Scientist: The target is an archaeal cold-shock protein.

Its sequence is: MEGTVKWFNRRKGYGFLAGDDGNEYFVHHSAVQGDAFLNENDKVTFEPVQDDRGRKAQNVVKADGQGQEQEQEEEQKEE

The starting nanobody, numbered sequentially rather than by an antibody scheme, is: EVQLQASGGGLVQAGGSLRLSCAASGSIDSSWAVAWYRQSPGKERELVAKSIRGKTTYADSVKGRFTISNDAAKNTVDLQMNSLKPEDTAVYYCNAIELVYYFLGNDEYGVWGQGTQVTVSS

Co-folded model of the target and the binder:
Amino acid sequence: MEGTVKWFNRRKGYGFLAGDDGNEYFVHHSAVQGDAFLNENDKVTFEPVQDDRGRKAQNVVKADGQGQEQEQEEEQKEE
Amino acid sequence: EVQLQASGGGLVQAGGSLRLSCAASGSIDSSWAVAWYRQSPGKERELVAKSIRGKTTYADSVKGRFTISNDAAKNTVDLQMNSLKPEDTAVYYCNAIELVYYFLGNDEYGVWGQGTQVTVSS
């Protein structure tokens, strides 16, 4: 599922995502792949999970626009 | 650190109303899950109402009669109880837990208030 970080509290290690389905998902930093830090408005992909405690995100991956904003200038310059 | 103090219990006739209040010694905000539980003698403690990020959930036996609410100005979590029945007789407990521990299932980090007795006479 794709989504956006609503907010993330770095001190407490958790936050919430807005999923493409219009639902809110709890995210703990331990569910984030690659030890990346989440920032408000980051685009992510994640596995939605629901249990008796609510909706949670697992296997959270930042979209390329975060730490992988491959500058198009490299490929542009190659052309 | 948060400490909880429940109040507002008492004796009321069936069909009456009571408002329970749970005062917190520390700040309880949207980063906390809050709840009211009750326990009758010889029975297990049961969830009555919970509030998590503005979403409220109620036990089936109290839906439509009880309302949980937060008063941020007073730093309290209240339980309005209407149309009370003798079956509602119990000791009522408030509980608060930070969302991170709630969602991770670490209930041992929850904070409990002392109970307040509610007795509903027919």
């Amino acid at each position: 599922m794709e989504g956006t970080v609503k907010w993330f509290n770095r001190r407490k290690g958790y936050g919430f995502l807005a999923g493409d389905d219009g639902n809110e998902y709890f995210v703990h930093h331990s569910a984030v792949q690659g030890d990346a830090f989440l920032n408000e408005n980051d685009k992510v992909t994640f596995e939605p999970v629901q249990d008796d405690r609510g909706r949670k995100a697992q296997n959270v991956v930042k979209a390329d626009g975060q730490g992988q904003e491959q500058e198009q200038e490299e490929e542009q310059k190659e052309e | 650190e948060v400490q909880l103090q429940a109040s507002g219990g008492g004796l009321v006739q069936a069909g009456g109303s009571l408002r329970l209040s749970c005062a917190a010694s520390g700040s309880i905000d949207s980063s906390w899950a809050v709840a009211w539980y009750r326990q009758s003698p010889g029975k297990e403690r049961e969830l009555v109402a919970k509030s998590i990020r503005g979403k409220t959930t109620y036990a089936d036996s109290v839906k439509g009669r009880f309302t949980i609410s937060n008063d941020a100005a007073k730093n309290t979590v209240d339980l309005q109880m209407n149309s009370l029945k003798p079956e509602d007789t119990a000791v009522y407990y408030c509980n608060a837990i930070e969302l991170v521990y709630y969602f991770l299932g670490n209930d041992e980090y929850g904070v409990w208030g002392q109970g307040t007795q509610v007795t509903v006479s027919s």

Colleague: All structures and changes in binding here are computed predictions, not measurements.

Scientist: What does mutating the binder's Thr57 to Tyr do to the strength of the complex?

Colleague: Nothing notable is predicted, so the starting design remains the incumbent. Neither side chain at this CDR2 position makes a lasting contact with the target.

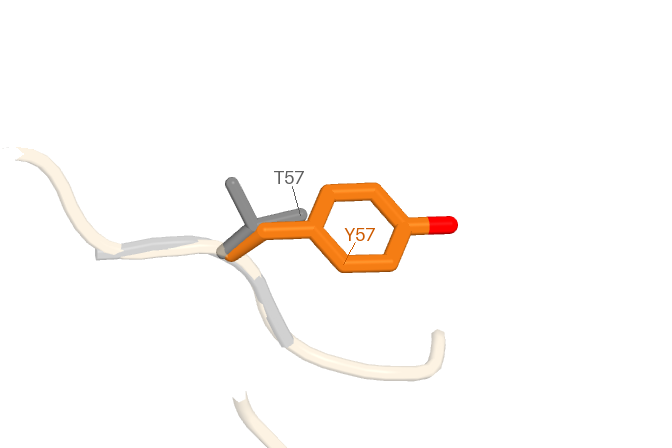
Thr57 to Tyr, with the old side chain gray and the new one orange; target residues, otherwise blue, are too distant to appear. Only one of the repeated predictions is pictured each time, with dashes for its possible hydrogen bonds; some don't hold up in repeat predictions, and the text doesn't count them.

Scientist: Are Leu99 to Ile, Leu104 to Asn and Asp107 to Thr, together in CDR3, likely to hurt the interaction?

Colleague: Yes, they are predicted to hurt it badly. In the incumbent, Leu99 rests on the target's Tyr14 and Phe16, Leu104 meets its His28, and Asp107 forms a salt bridge with its Arg53. The variant cannot be placed reliably on the target, and no single mutation can be blamed.

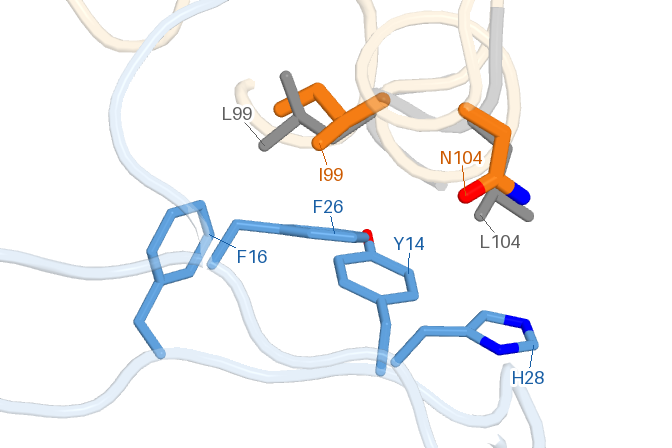
Leu99 to Ile and Leu104 to Asn, with target Tyr14, Phe16, Phe26 and His28.

Scientist: What verdict would you give Phe103 to Glu in CDR3?

Colleague: Very unfavourable; predicted binding falls sharply. Phe103 nestles against the target's Phe16, Phe26, Arg53, Gly54 and Lys56, with a backbone hydrogen bond to that lysine. Glutamate yields no dependable bound structure, probably because a charged group is a poor substitute for a ring on this aromatic surface.

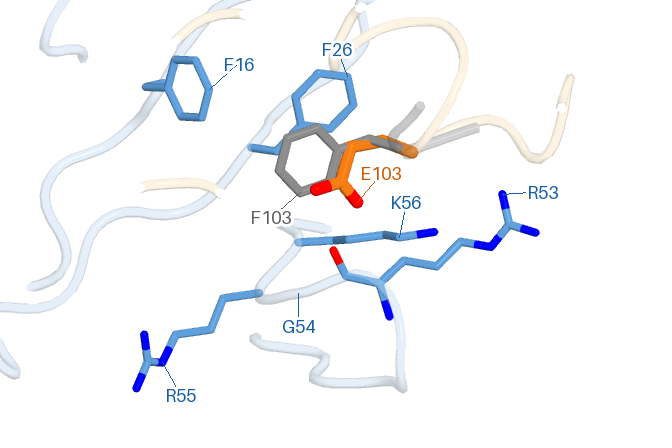
Phe103 to Glu, with target Phe16, Phe26 and Arg53 through Lys56.

Scientist: What does Val100 to Tyr, in the same loop, do to the complex?

Colleague: It weakens it, in the prediction. Tyrosine keeps valine's contact with target Tyr14 and reaches target His28. The binder's Arg53 also settles against target Glu24, and its Tyr102 gains a hydrogen bond to the backbone of the target's own Arg53. However, binder Leu99 loses Tyr14, so the larger ring may disturb its neighbour.

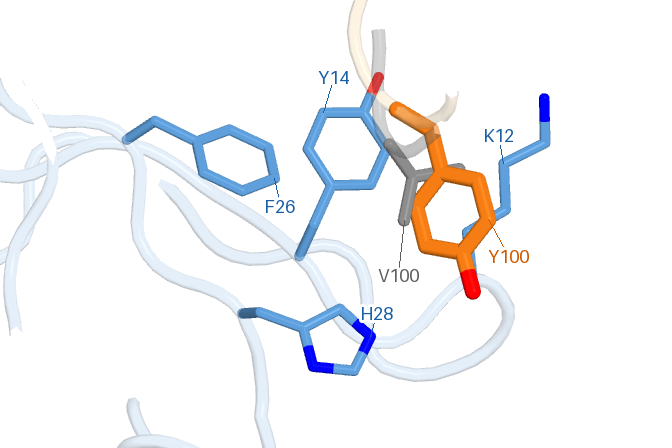
Val100 to Tyr, with target Lys12, Tyr14, Phe26 and His28.

Scientist: Is Arg53 to Phe, in the binder's CDR2, likely to hurt?

Colleague: Yes, a large loss is predicted. Arginine lies on target Phe16 and forms a salt bridge with target Glu24, despite the like charge of target Lys6 nearby. Phenylalanine touches the target's Trp7 and Phe16 but cannot pair with Glu24, and binder Leu99 loses Phe16. The charge pair seems worth more than added aromatic contact.

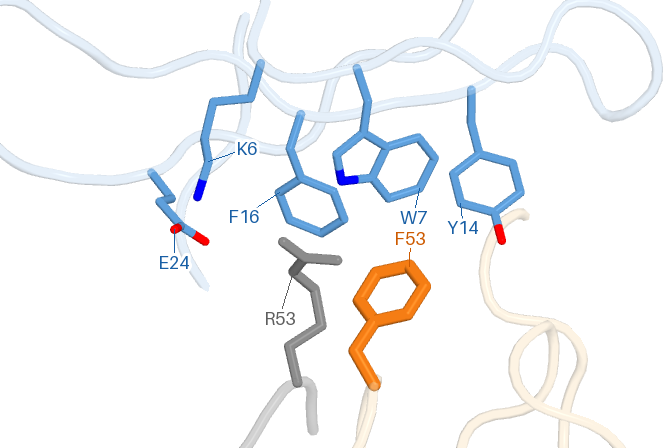
Binder Arg53 to Phe, with target Lys6, Trp7, Phe16 and Glu24.

Scientist: What is the verdict on the binder's Val100 to Thr?

Colleague: Unfavourable; computed binding goes down. Both residues touch target Tyr14, so the contacts don't explain it. Threonine replaces a methyl with a hydroxyl, which may be less comfortable against that ring.

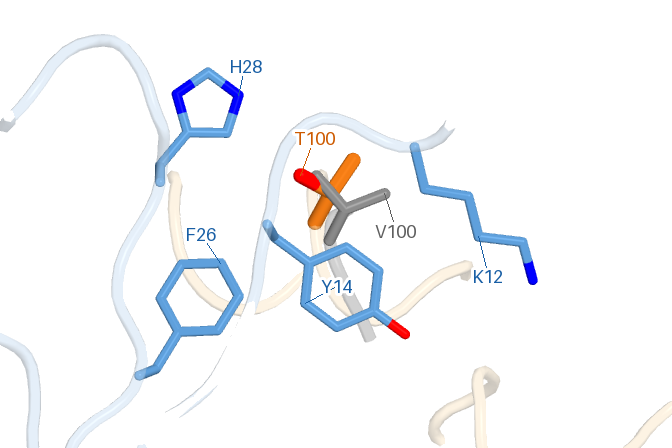
Val100 to Thr, with target Lys12, Tyr14, Phe26 and His28.

Scientist: What does Leu99 to Gln in CDR3 do to the strength of the complex?

Colleague: It is predicted to strengthen it, and this variant becomes the incumbent. Glutamine preserves the packing against the target's Tyr14 and Phe16 while adding a hydrogen bond to Tyr14. Binder Leu104 also gains target Phe26. The amide plausibly helps by supplying a polar partner without sacrificing contact with the rings.

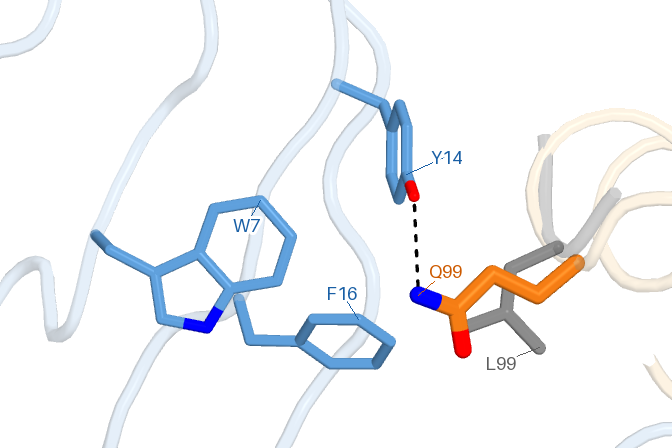
Leu99 to Gln, with target Trp7, Tyr14 and Phe16.

Scientist: Would it hurt to combine Val34 to Thr in CDR1, Lys50 to Arg in CDR2 and Val100 to Tyr in CDR3?

Colleague: No, it is expected to help, and all three enter the incumbent. Position 34 has no persistent target contact either way, and Arg50 gives up lysine's hydrogen bond to the backbone of target Asp52. Val100 by now touches the target's Tyr14 and Phe26, whereas tyrosine touches only Tyr14. Binder Tyr102 gains a hydrogen bond to the target's Arg53 backbone. These contacts don't clearly explain the gain, and Tyr100 was unfavourable alone in the starting design, so the credit stays with the combination.

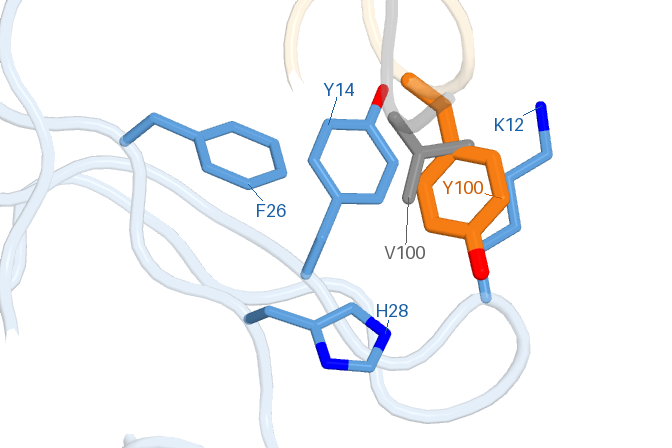
Val100 to Tyr, with target Lys12, Tyr14, Phe26 and His28.

Scientist: How would you judge Leu104 to Phe, Gly105 to Arg and Asp107 to Asn together in CDR3?

Colleague: Strongly unfavourable; predicted binding drops a long way. In the incumbent, Leu104 lies against the target's Phe26 and His28, Gly105 grazes its Arg53, and Asp107 pairs with that arginine. The variant has no trustworthy bound arrangement. Adding a positive charge near an arginine while removing a negative one could be costly, as could the bulkier ring.

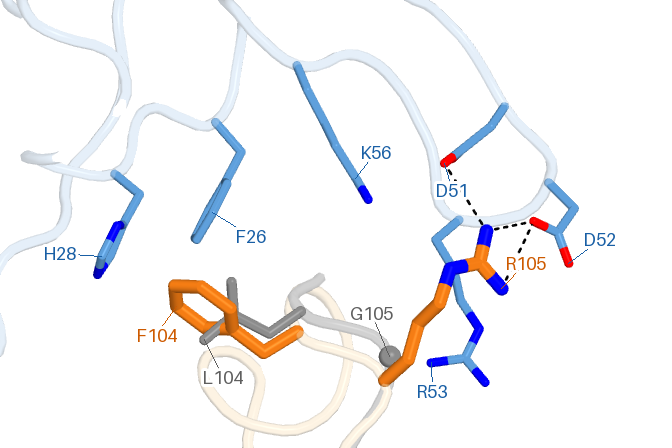
Gly105 to Arg and Leu104 to Phe, with target Phe26, His28, Asp52 and Arg53.

Scientist: What do the binder mutations Gln99 to Leu, Tyr100 to Ala and Asn106 to Leu jointly do to the complex?

Colleague: They greatly weaken the modelled complex. Leu99 still meets the target's Tyr14 and Phe16 but lacks the hydrogen bond, while Ala100 offers Tyr14 a much smaller side chain. Neither residue at 106 engages the target steadily. Binder Phe103 gains target Lys56, but Leu104 loses target Phe26, and Tyr102 loses its bond to the target's Arg53 backbone. The individual costs cannot be separated.

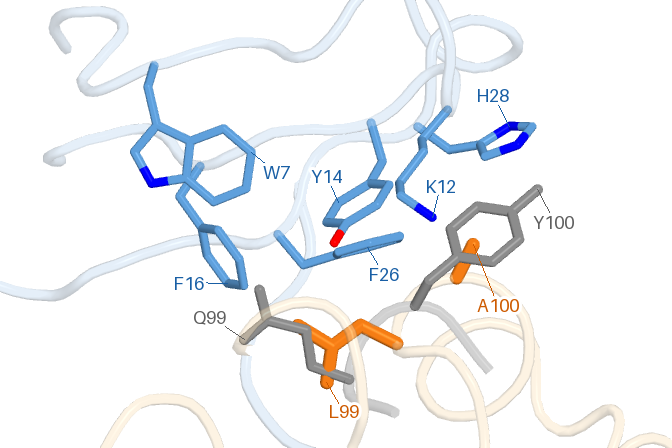
Gln99 to Leu and Tyr100 to Ala, with target Trp7, Tyr14, Phe16 and Phe26.

Scientist: Is the binder's Asp107 to Gly likely to hurt the interaction?

Colleague: Yes, it is predicted to hurt. The salt bridge with target Arg53 disappears, and glycine puts nothing in its place. Since this mutation comes alone, it suggests that the charge pair contributes, although extra loop flexibility may also matter.

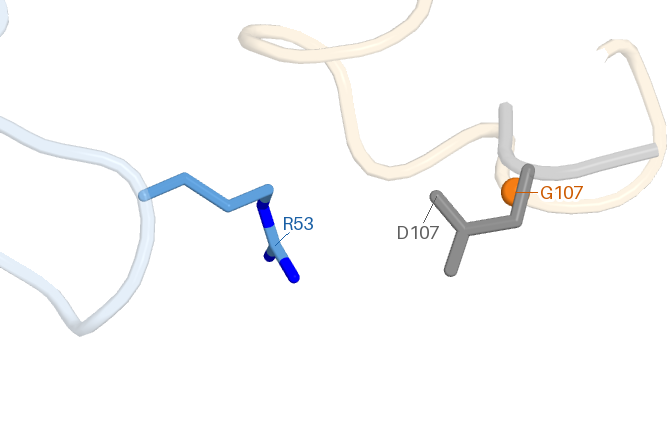
Asp107 to Gly, with target Arg53.

Scientist: What verdict would you give the binder's Tyr100 to Leu?

Colleague: Favourable; predicted binding goes up, making this the incumbent. Leucine keeps target Tyr14 and adds target Phe26, although binder Tyr102 loses its hydrogen bond to the target's Arg53 backbone. A branched hydrophobic side chain may fit against these rings better than tyrosine does.

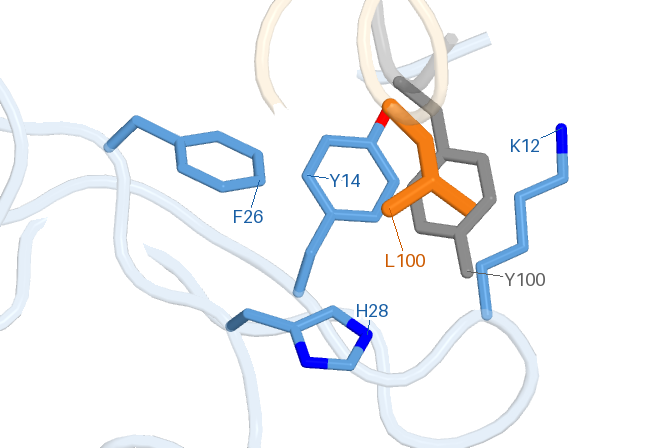
Tyr100 to Leu, with target Lys12, Tyr14, Phe26 and His28.

Scientist: In this incumbent, what does binder Arg53 to Phe do to the complex?

Colleague: It weakens predicted binding severely. Phenylalanine again meets the target's Trp7 and Phe16 at the expense of the salt bridge to its Glu24. Binder Lys55 is no longer close to the like-charged target Arg55, but any relief is apparently too small to compensate.

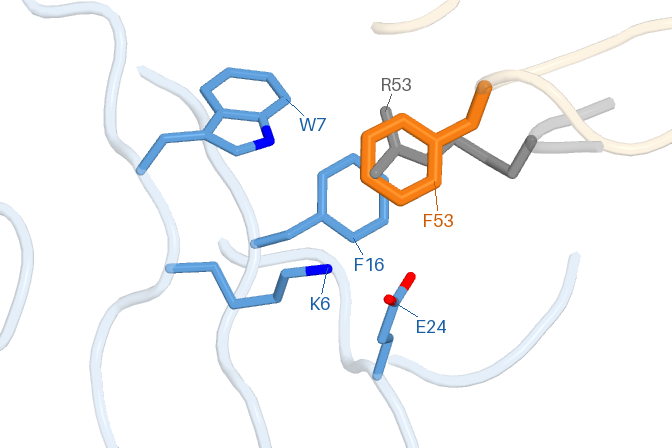
Binder Arg53 to Phe, with target Lys6, Trp7, Phe16 and Glu24.

Scientist: Would the binder's Leu100 to Val hurt?

Colleague: Yes, weaker binding is expected. Both residues touch the target's Tyr14 and Phe26, and binder Lys55 ceases to sit near target Arg55, so the contacts don't account for the loss. Leucine's longer reach may make the packing snugger.

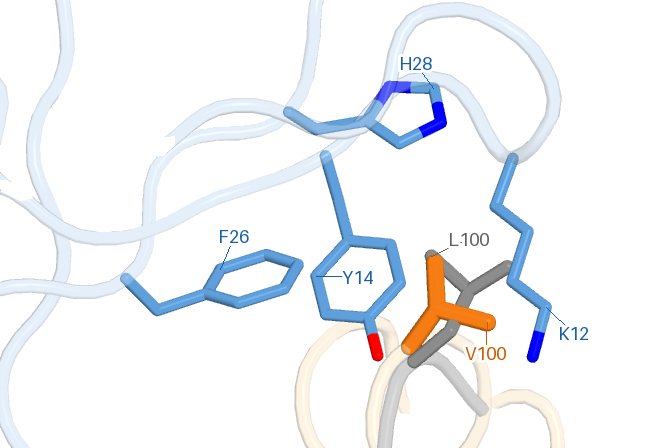
Leu100 to Val, with target Lys12, Tyr14, Phe26 and His28.

Scientist: What is your verdict on combining Arg53 to Tyr, Leu100 to Met and Tyr102 to Gln in the binder?

Colleague: Very unfavourable; computed binding falls steeply. Tyr53 lies against the target's Trp7, Phe16 and Glu24 and hydrogen-bonds to Trp7 and Glu24, but forfeits the salt bridge. Met100 adds target His28 to leucine's contacts, and binder Phe103 gains target Gly54. Gln102 keeps the backbone hydrogen bond to target Arg53 but loses the packing against it. Added contacts need not mean improvement, though this variant cannot show which mutation is responsible.

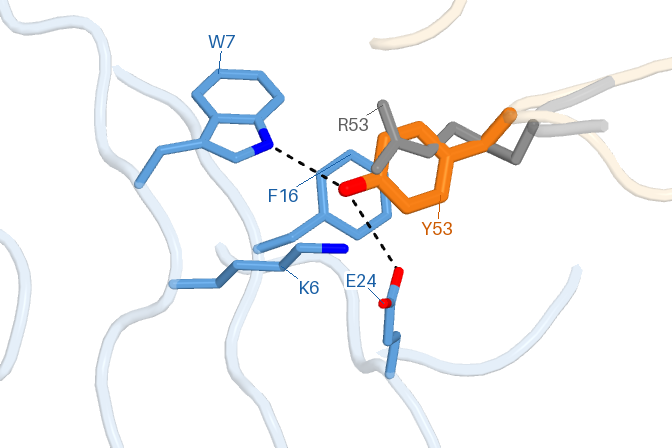
Binder Arg53 to Tyr, with target Lys6, Trp7, Phe16 and Glu24.

Scientist: What does the binder's Tyr102 to Gln do alone?

Colleague: It is predicted to weaken the complex greatly. The backbone hydrogen bond to target Arg53 survives, and binder Phe103 gains target Gly54, but position 102 no longer rests against the arginine. Aromatic rings pair well with arginine's flat, charged end, so that packing is probably important. This mutation could explain much of the previous variant's loss, leaving Tyr53 and Met100 unresolved.

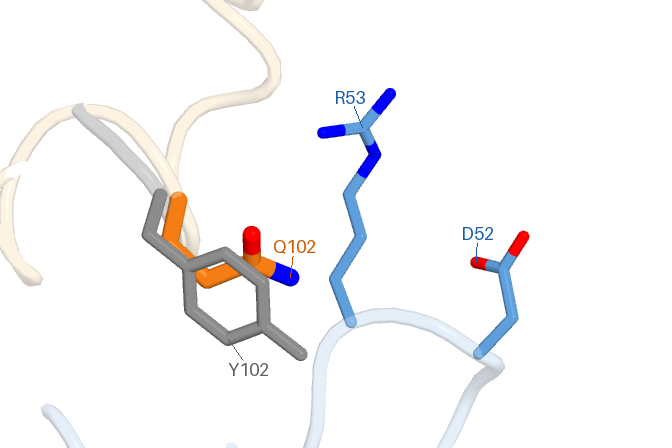
Tyr102 to Gln, with target Asp52 and Arg53.

Scientist: Which design is best overall?

Colleague: The incumbent carrying Val34 to Thr, Lys50 to Arg, Leu99 to Gln and Val100 to Leu. Its predicted binding is far better than the starting design's, and its interface is modelled with confidence.

Its sequence is: EVQLQASGGGLVQAGGSLRLSCAASGSIDSSWATAWYRQSPGKERELVARSIRGKTTYADSVKGRFTISNDAAKNTVDLQMNSLKPEDTAVYYCNAIEQLYYFLGNDEYGVWGQGTQVTVSS

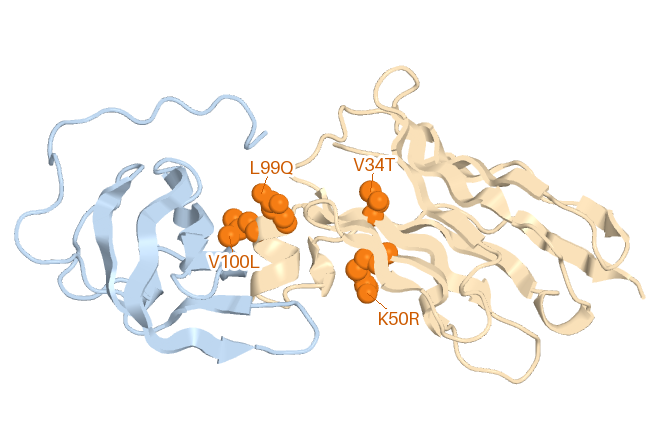
The whole final complex, with the target pale blue, the binder pale orange and side chains that differ from the start as orange spheres.

Scientist: What does this target want from a binder?

Colleague: The predictions favour a CDR3 that covers the target's Tyr14, Phe16, Phe26 and His28, an aromatic patch on its strands. That means phenylalanine at binder position 103, glutamine at 99 to combine packing with a hydrogen bond, and leucine at 100 in preference to valine or tyrosine. Leu104 also covers the patch, though its contribution is never isolated, nor are those of Thr34 and Arg50.

Around the patch, they favour complementary charges: binder Arg53 for target Glu24, and binder Asp107, together with the ring of Tyr102, for the target's loop residue Arg53. They argue against an acid at 103, threonine at 100, glutamine at 102, and giving up either of those salt bridges, even in exchange for more aromatic contact.